# Reshaping a nanobody against an L7Ae-family protein

The target is a ribosomal protein L7Ae/L30e/S12e/Gadd45 domain-containing protein from a Tissierellia bacterium, possibly just one domain of it: MNSGEVWKTKVLSLLGFAAKSGNLVTGSFAVDRALKEGSIDLLLFSEETSKKTIASFLHQRDLPSAVLTDSATMSKLTGVSNRHVFAVKRGKLAEAMIKEISRR

The starting binder is this nanobody (VHH): QVQLVESGGGLVQPRGSLRLSCAASGFTFYVFRTSWYRQAPGKEREMVSTISPLLGKTNYSDSVKGRFTISRDNAKNTVYLHMNSLKPEDTAVYYCNAKYRRGNPWGQGTQVTVSS

Co-folded model of the target and the binder:
Amino acid sequence: MNSGEVWKTKVLSLLGFAAKSGNLVTGSFAVDRALKEGSIDLLLFSEETSKKTIASFLHQRDLPSAVLTDSATMSKLTGVSNRHVFAVKRGKLAEAMIKEISRR
Amino acid sequence: QVQLVESGGGLVQPRGSLRLSCAASGFTFYVFRTSWYRQAPGKEREMVSTISPLLGKTNYSDSVKGRFTISRDNAKNTVYLHMNSLKPEDTAVYYCNAKYRRGNPWGQGTQVTVSS
């Protein structure tokens, strides 16, 4: 069995909760602003996100990060379209997501 | 339970080569920034090399640039430090550390001794 599928399913469910609870920042501009404010614990990218974009967000930052799934699936879960960069605010949801991603 | 284990140290002659390994259980290196540090007797611990999450962007201290290479094998969940052109000044205990959480404890490290 591919254990990587289990962790991803759990993380995608938590992504939906983060969106609903106001704990998710979506979009490159908003995420960049949120990172400057210092209340972000996890960076997430769609599979379509360019390497240059990923590198720019990871530059000089010690944040855990993951590429989750395609943009269409992330749009359905979060209720926003055409977003490739997401950030999870500090809190229990971020901790839970990091734990699941770490199990992959 | 998260655990990091360094290995691969030993006694080597100048200009020799050595490969250090950092194996992890309880988390995946792919998600976190990982660094090698070293500490020689009587000196402060210093960063040697780092590898970013996801893309694996590498960075090196000036003292090891061109001689050392950090790499990550995601299938084995292991980070390596490939050391070439070793000098006596590289003698130290080498530690790996991942940014899994704030205040991660240091492991025991692995001793590298380059004979003079």

The site combines two target helices (Lys51 to His59 and Glu95 to Ser102), strand residues including Phe45 and Ser65 to Val67, and the Asp62 to Pro64 loop. The binder's CDR1 lies across that loop and the later helix, CDR2 meets the earlier helix and the strands, and CDR3 sits near target Asp62 and Arg90.

All structures and binding effects here are computed, not measured. Numbering runs sequentially along each chain, with no antibody scheme. Each candidate is built on and compared with the incumbent, the best design so far.

## CDR1 at the target's C-terminal end

What Tyr30Glu produces is tighter predicted binding. The binder's tyrosine only rests against target Arg104, whereas glutamate forms a salt bridge with it, so charge pairing is the likely benefit. Binder Thr28 also adds a hydrogen bond to the backbone of target Ser102. In CDR2, Leu54 reaches target Val67 while Pro53 lets go of target Leu58. This candidate becomes the incumbent.

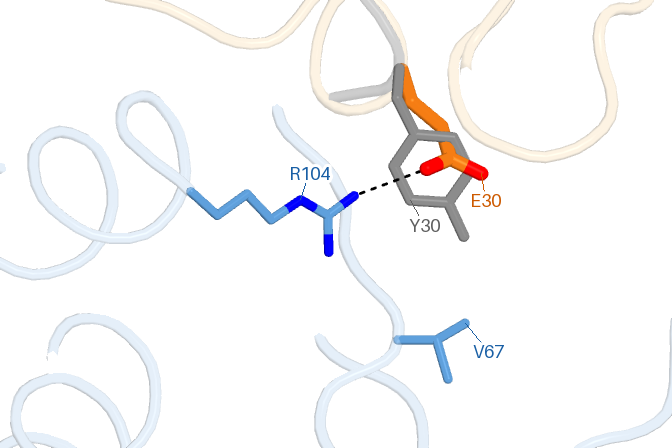
Tyr30Glu with target Val67 and Arg104, showing the old side chain in gray, the new one in orange and the target's residues in blue. These views use one predicted model apiece and draw its polar contacts as dashes; the text follows the consensus of the predictions, so the two can differ.

## The tip of CDR2

Glu30Val/Leu54Gly/Leu55Trp comes out as strongly affinity-reducing in the prediction, with no reliable bound arrangement. In the incumbent, binder Leu54 nestles among target Phe45, Ile54, Leu58 and Ser65 to Val67, and binder Leu55 lies against target Lys51, Ile54 and Ala55. This candidate removes one leucine side chain, swaps the other for a bulky ring and gives up the new salt bridge. Any of these could hurt.

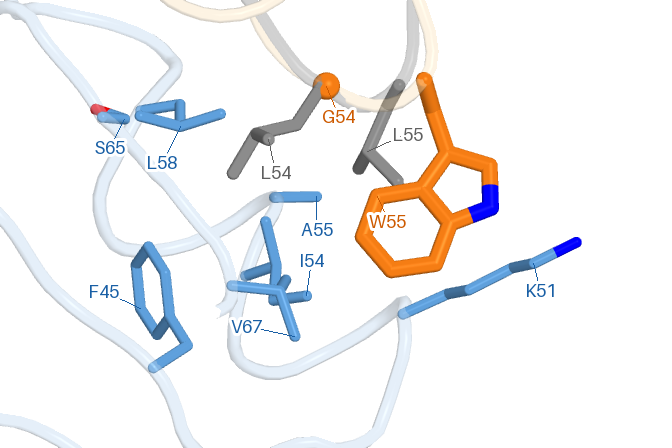
Leu55Trp and Leu54Gly laid onto the earlier pose, near target Phe45, Lys51, Ile54, Ala55, Leu58, Ser65 and Val67.

For Leu54Phe/Lys99Leu, the verdict is a large predicted loss. Again there is no trustworthy pose to inspect. Phenylalanine may be too big for the leucine's niche, and leucine cannot keep the salt bridge that binder Lys99 makes with target Asp62. This candidate cannot separate the two effects.

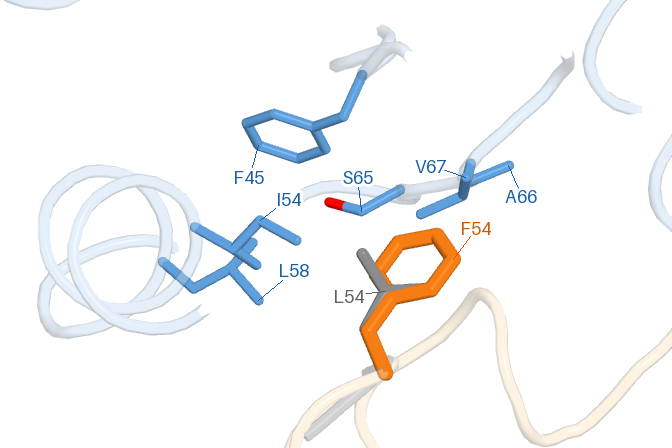
Leu54Phe laid onto the earlier pose, among target Phe45, Ile54, Leu58, Ser65, Ala66 and Val67.

Leu55Gln on its own gives much weaker predicted binding, and the binder can no longer be placed with confidence. Glutamine is close to leucine in size but ends in a polar amide. The inference is that the helix face formed by target Ile54, Ala55 and the hydrocarbon stem of Lys51 prefers a nonpolar partner. The incumbent keeps both leucines.

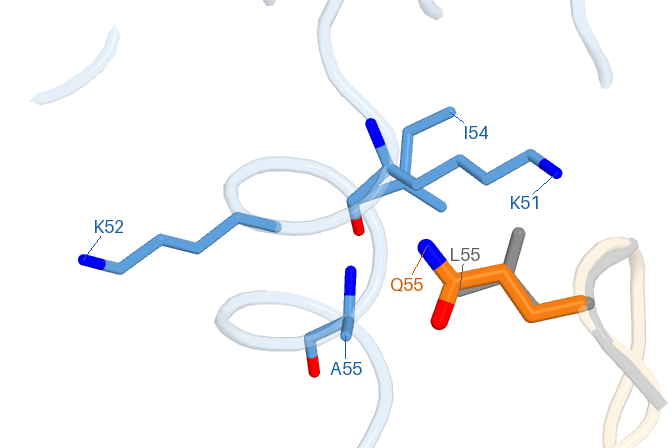
Leu55Gln laid onto the earlier pose, beside target Lys51, Lys52, Ile54 and Ala55.

## CDR1 and CDR3 around the central loop

Arg33Pro/Arg102Tyr is predicted to be affinity-enhancing. Binder Arg33 gives up a salt bridge with target Asp62, but the proline fits along Asp62, Leu63 and Pro64. Binder Arg102 has no consistent partner, while tyrosine there lies against target Glu95.

Elsewhere, binder Lys57 gains a hydrogen bond to target His59, and binder Val31, Leu54 and Lys99 lose touch with target Pro64, Val67 and Asp62, respectively. Better shape matching may outweigh the lost charge pairing, though neither change can claim the credit alone. Both enter the incumbent.

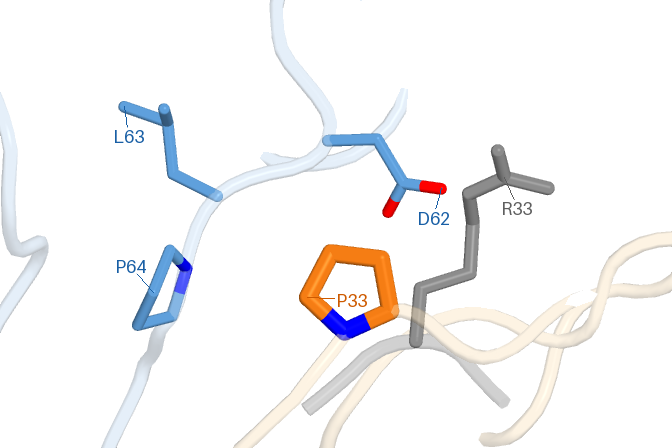
Arg33Pro beside target Asp62, Leu63 and Pro64.

The verdict on Val31Leu/Tyr102Arg is a large predicted loss. Leucine keeps the valine's backbone hydrogen bond to target Ser65 and its contact with Ile101, and extends to Ala66 and Arg104. Arginine trades the Glu95 contact for a salt bridge with target Asp41, which brings it against the similarly charged Arg90.

Meanwhile binder Arg101 loses its own bridge to Asp41, Tyr100 leaves target Ile98, and Thr28 loses its backbone pairing with target Ser102, although binder Lys99 regains Asp62. The new contacts seem to displace existing ones.

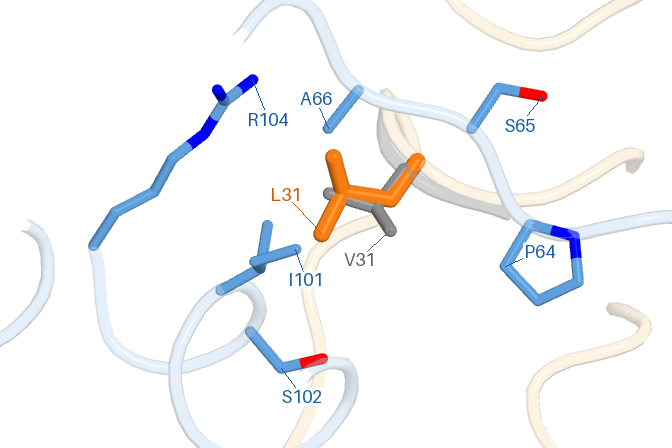
Val31Leu with target Pro64, Ser65, Ala66, Ile101, Ser102 and Arg104.

## CDR2 between helix and strand

What Pro53Thr produces is weaker predicted binding. The binder's proline sits against target Ser65, whereas threonine touches Leu58 and makes a backbone hydrogen bond to Asp62. Binder Pro33 also slips off target Pro64. The extra bond evidently does not compensate, perhaps because proline's rigidity helps hold the neighbouring leucines in position.

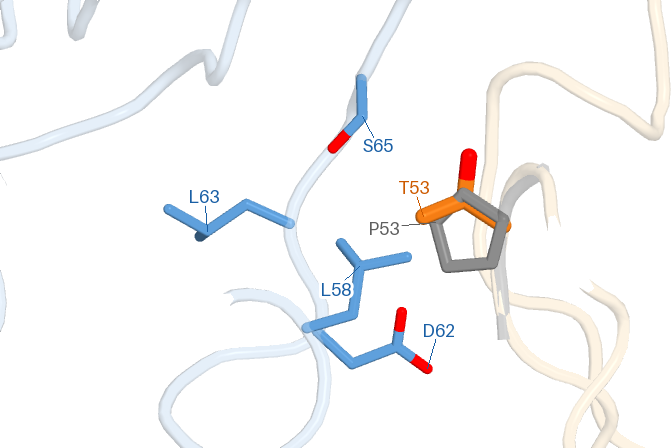
Pro53Thr with target Leu58, Asp62, Leu63 and Ser65.

Leu54Tyr is predicted to reduce affinity sharply. The binder's leucine contacts target Phe45, Leu58, Ser65 and Ala66, and tyrosine loses all of these, touching Ile54 and Val67 instead. The long, flat ring apparently cannot settle where the branched side chain does.

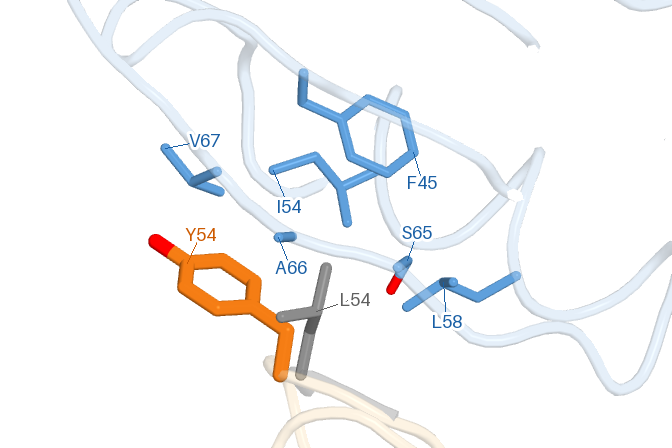
Leu54Tyr among target Phe45, Ile54, Leu58, Ser65, Ala66 and Val67.

Leu54Phe, this time alone, gets the verdict of a large predicted loss, with no dependable pose. Phenylalanine has no hydroxyl, so polarity is unlikely to be the whole problem with tyrosine. Size and shape fit both results, and this change could by itself account for the earlier Leu54Phe/Lys99Leu outcome.

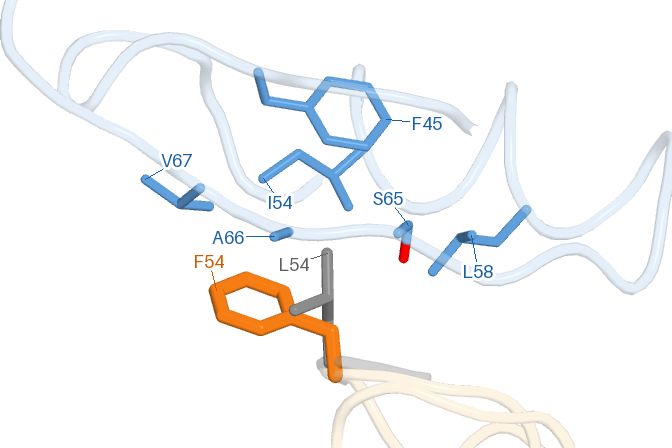
Leu54Phe among target Phe45, Ile54, Leu58, Ser65, Ala66 and Val67.

Lys57Ile leaves predicted binding about the same. The binder's hydrogen bond to target His59 gives way to nonpolar contact with Ala55, Leu58 and His59. Binder Leu54 and Leu55 pick up target Val67 and Leu58, respectively, while binder Arg101 moves off target Arg90. It looks like an even trade, and the incumbent retains lysine.

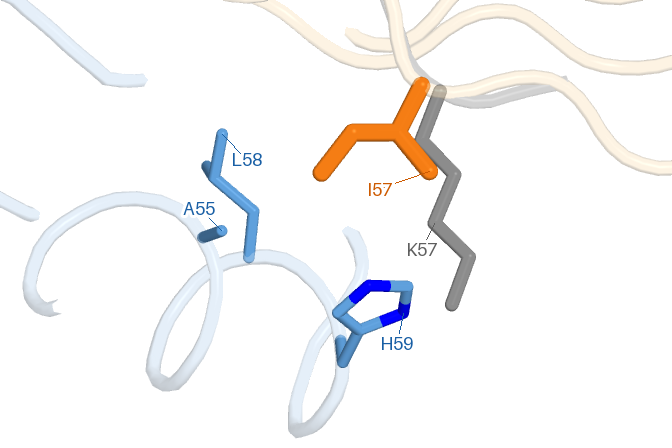
Lys57Ile beside target Ala55, Leu58 and His59.

## The Pro64 and Ile98 surface and the surrounding loops

Phe32Asn/Pro33Ile is strongly affinity-reducing in the prediction, and no convincing complex emerges. In the incumbent, binder Phe32 spans target Pro64, Ile98 and Ser102, with Pro33 covering the adjacent loop. A small polar asparagine probably leaves that surface poorly covered, and isoleucine lacks proline's backbone constraint. Either could be responsible.

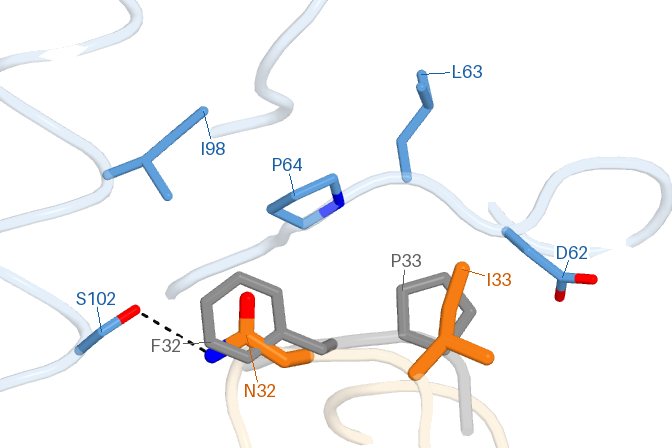
Phe32Asn and Pro33Ile with target Asp62, Leu63, Pro64, Ile98 and Ser102.

For Phe32His/Leu54Tyr/Arg101Tyr, the verdict is a large predicted loss, also without a credible pose. Histidine puts a more polar ring at binder position 32, and tyrosine at 101 cannot reproduce the salt bridge to target Asp41. Leu54Tyr is already very damaging alone, however, so this says little about the other two changes.

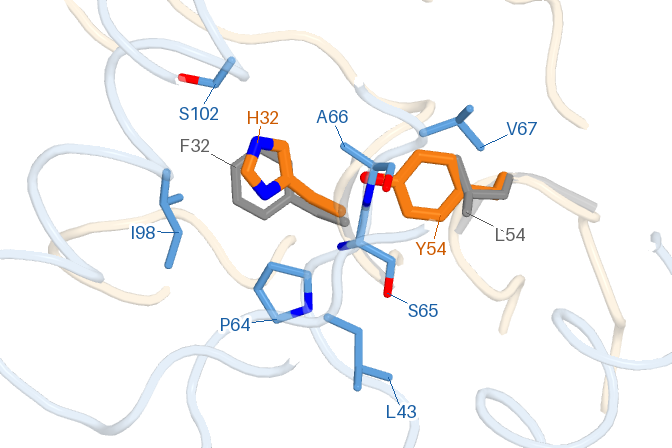
Leu54Tyr and Phe32His laid onto the earlier pose, near target Leu43, Pro64, Ser65, Ala66, Val67, Ile98 and Ser102.

What Lys99Arg produces is essentially unaltered predicted binding. The binder's lysine only grazes target Asp62 and Pro64, while arginine forms a salt bridge with Asp62. Binder Thr28 and Tyr102 also gain contacts with target Arg104 and Asp41, respectively. These additions bring no clear benefit, possibly because water competes well for such charges. Lysine stays.

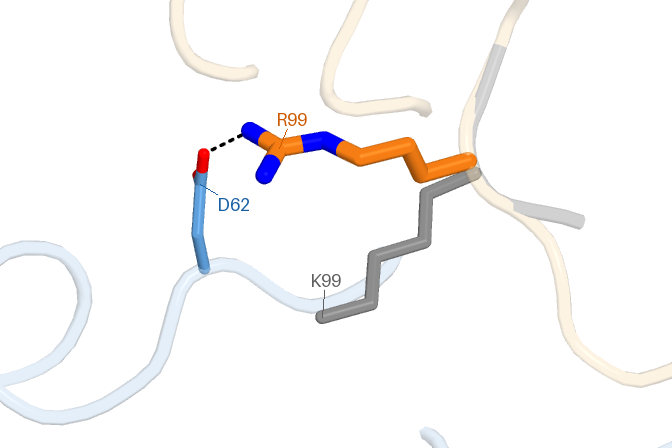
Lys99Arg beside target Asp62.

Tyr100Met comes out as affinity-neutral in the prediction. The binder's tyrosine touches target Ile98, methionine finds no lasting partner, and binder Pro33 loses target Pro64. The ring's contact therefore seems dispensable, but with nothing gained the incumbent stands.

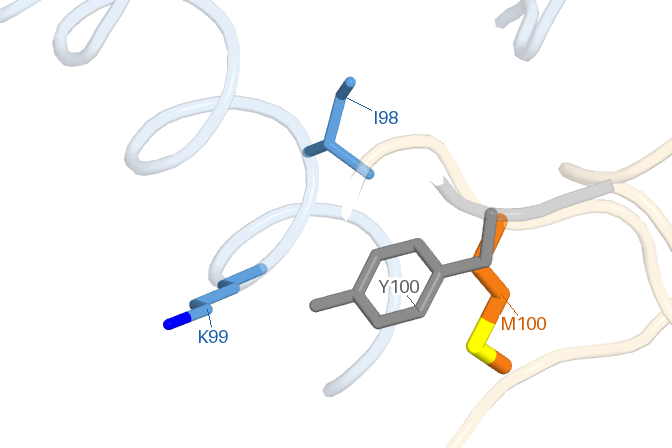
Tyr100Met near target Ile98 and Lys99.

The verdict on Phe27Ala/Lys57Ile/Tyr100Met is a predicted gain. Binder position 27 hardly reaches target Ser102 with either side chain. Ile57 again replaces the hydrogen bond to target His59 with packing against Ala55, Leu58 and His59, and Met100 just brushes target Pro64 and Ile98. The binder's CDR2 leucines again add target Val67 and Leu58, its Lys99 bridges to target Asp62, and its Arg101 comes off target Arg90.

Two of these changes are neutral individually and Phe27Ala is never tested alone, so the gain may come from the alanine or from the combination. The contacts do not settle it. All three pass into the incumbent.

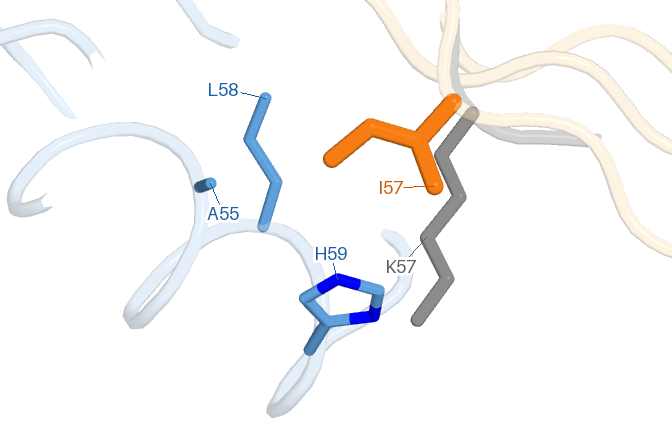
Lys57Ile beside target Ala55, Leu58 and His59.

Tyr102Arg gives weaker predicted binding. In this incumbent, the binder's tyrosine lies along target Glu95, Ile98 and Lys99 and hydrogen-bonds to target Ser102. Arginine holds none of these contacts. Binder Lys99 also loses its bridge to target Asp62, and binder Arg101 leaves target Pro64. With the change isolated, tyrosine has direct support, probably because it offers this helix both a flat face and a hydroxyl.

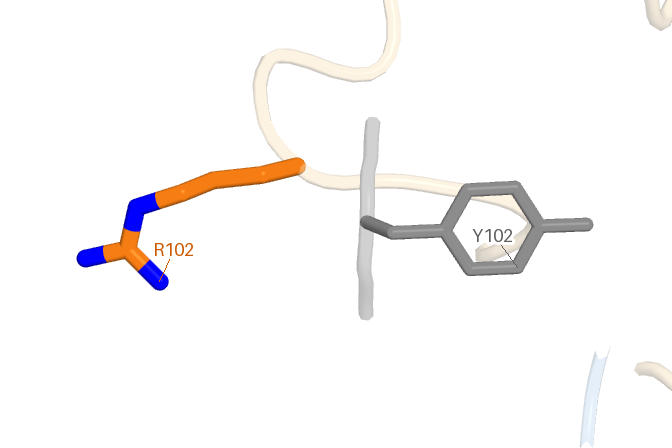
Tyr102Arg with the old binder laid onto the new pose, and no target residue close enough to be drawn.

Pro33Gly/Pro53Phe is predicted to cut affinity severely, leaving the pose unresolved. Binder Pro33 rests on target Asp62 and Leu63, and Pro53 on target Leu58 and Ser65. Glycine removes a side chain, phenylalanine adds considerable bulk, and both free up the backbone. Lost fit and lost rigidity are each plausible, and the blame cannot be assigned to one change.

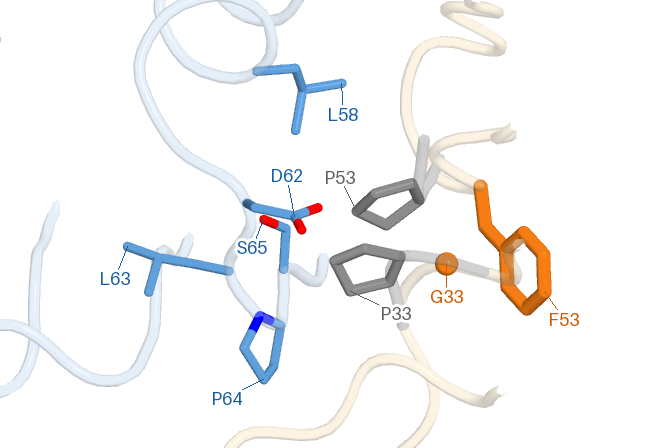
Pro53Phe and Pro33Gly laid onto the earlier pose, near target Leu58, Asp62, Leu63, Pro64 and Ser65.

## What this target wants

The best design overall carries Phe27Ala/Tyr30Glu/Arg33Pro/Lys57Ile/Tyr100Met/Arg102Tyr. It is predicted to bind far better than the starting nanobody, with a confidently modelled interface.

Its sequence is: QVQLVESGGGLVQPRGSLRLSCAASGATFEVFPTSWYRQAPGKEREMVSTISPLLGITNYSDSVKGRFTISRDNAKNTVYLHMNSLKPEDTAVYYCNAKMRYGNPWGQGTQVTVSS

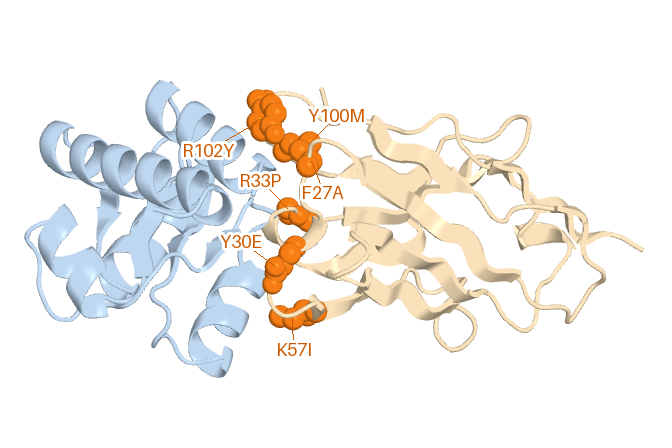
The whole final complex, with the target in pale blue, the binder in pale orange and the side chains that differ from the start as orange spheres.

The predictions favor a compact, nonpolar CDR2. The clearest preferences are for binder Leu54 against target Phe45 and Ser65 to Val67, Leu55 on the neighbouring helix face, and Pro53 just before them. Binder position 57 accepts lysine or isoleucine.

In CDR1, they favor an acidic residue at 30 facing target Arg104. The best design also pairs the backbones of binder Thr28 and Val31 with target Ser102 and Ser65, and covers the central loop and target Ile98 with Phe32 and Pro33. Positions 31 to 33 are only changed in combinations, so their individual requirements are less certain.

In CDR3, they favor Tyr102 along the target's Glu95 to Ser102 helix. Binder Lys99 and Arg101 pair with target Asp62 and Asp41, with arginine equally acceptable at 99 and either tyrosine or methionine at 100.

On this computed evidence, the binder changes to avoid are an aromatic ring at 54, glutamine at 55, threonine at 53 and arginine at 102. An extra salt bridge or hydrogen bond does not guarantee better predicted binding, especially when existing packing is lost along the way.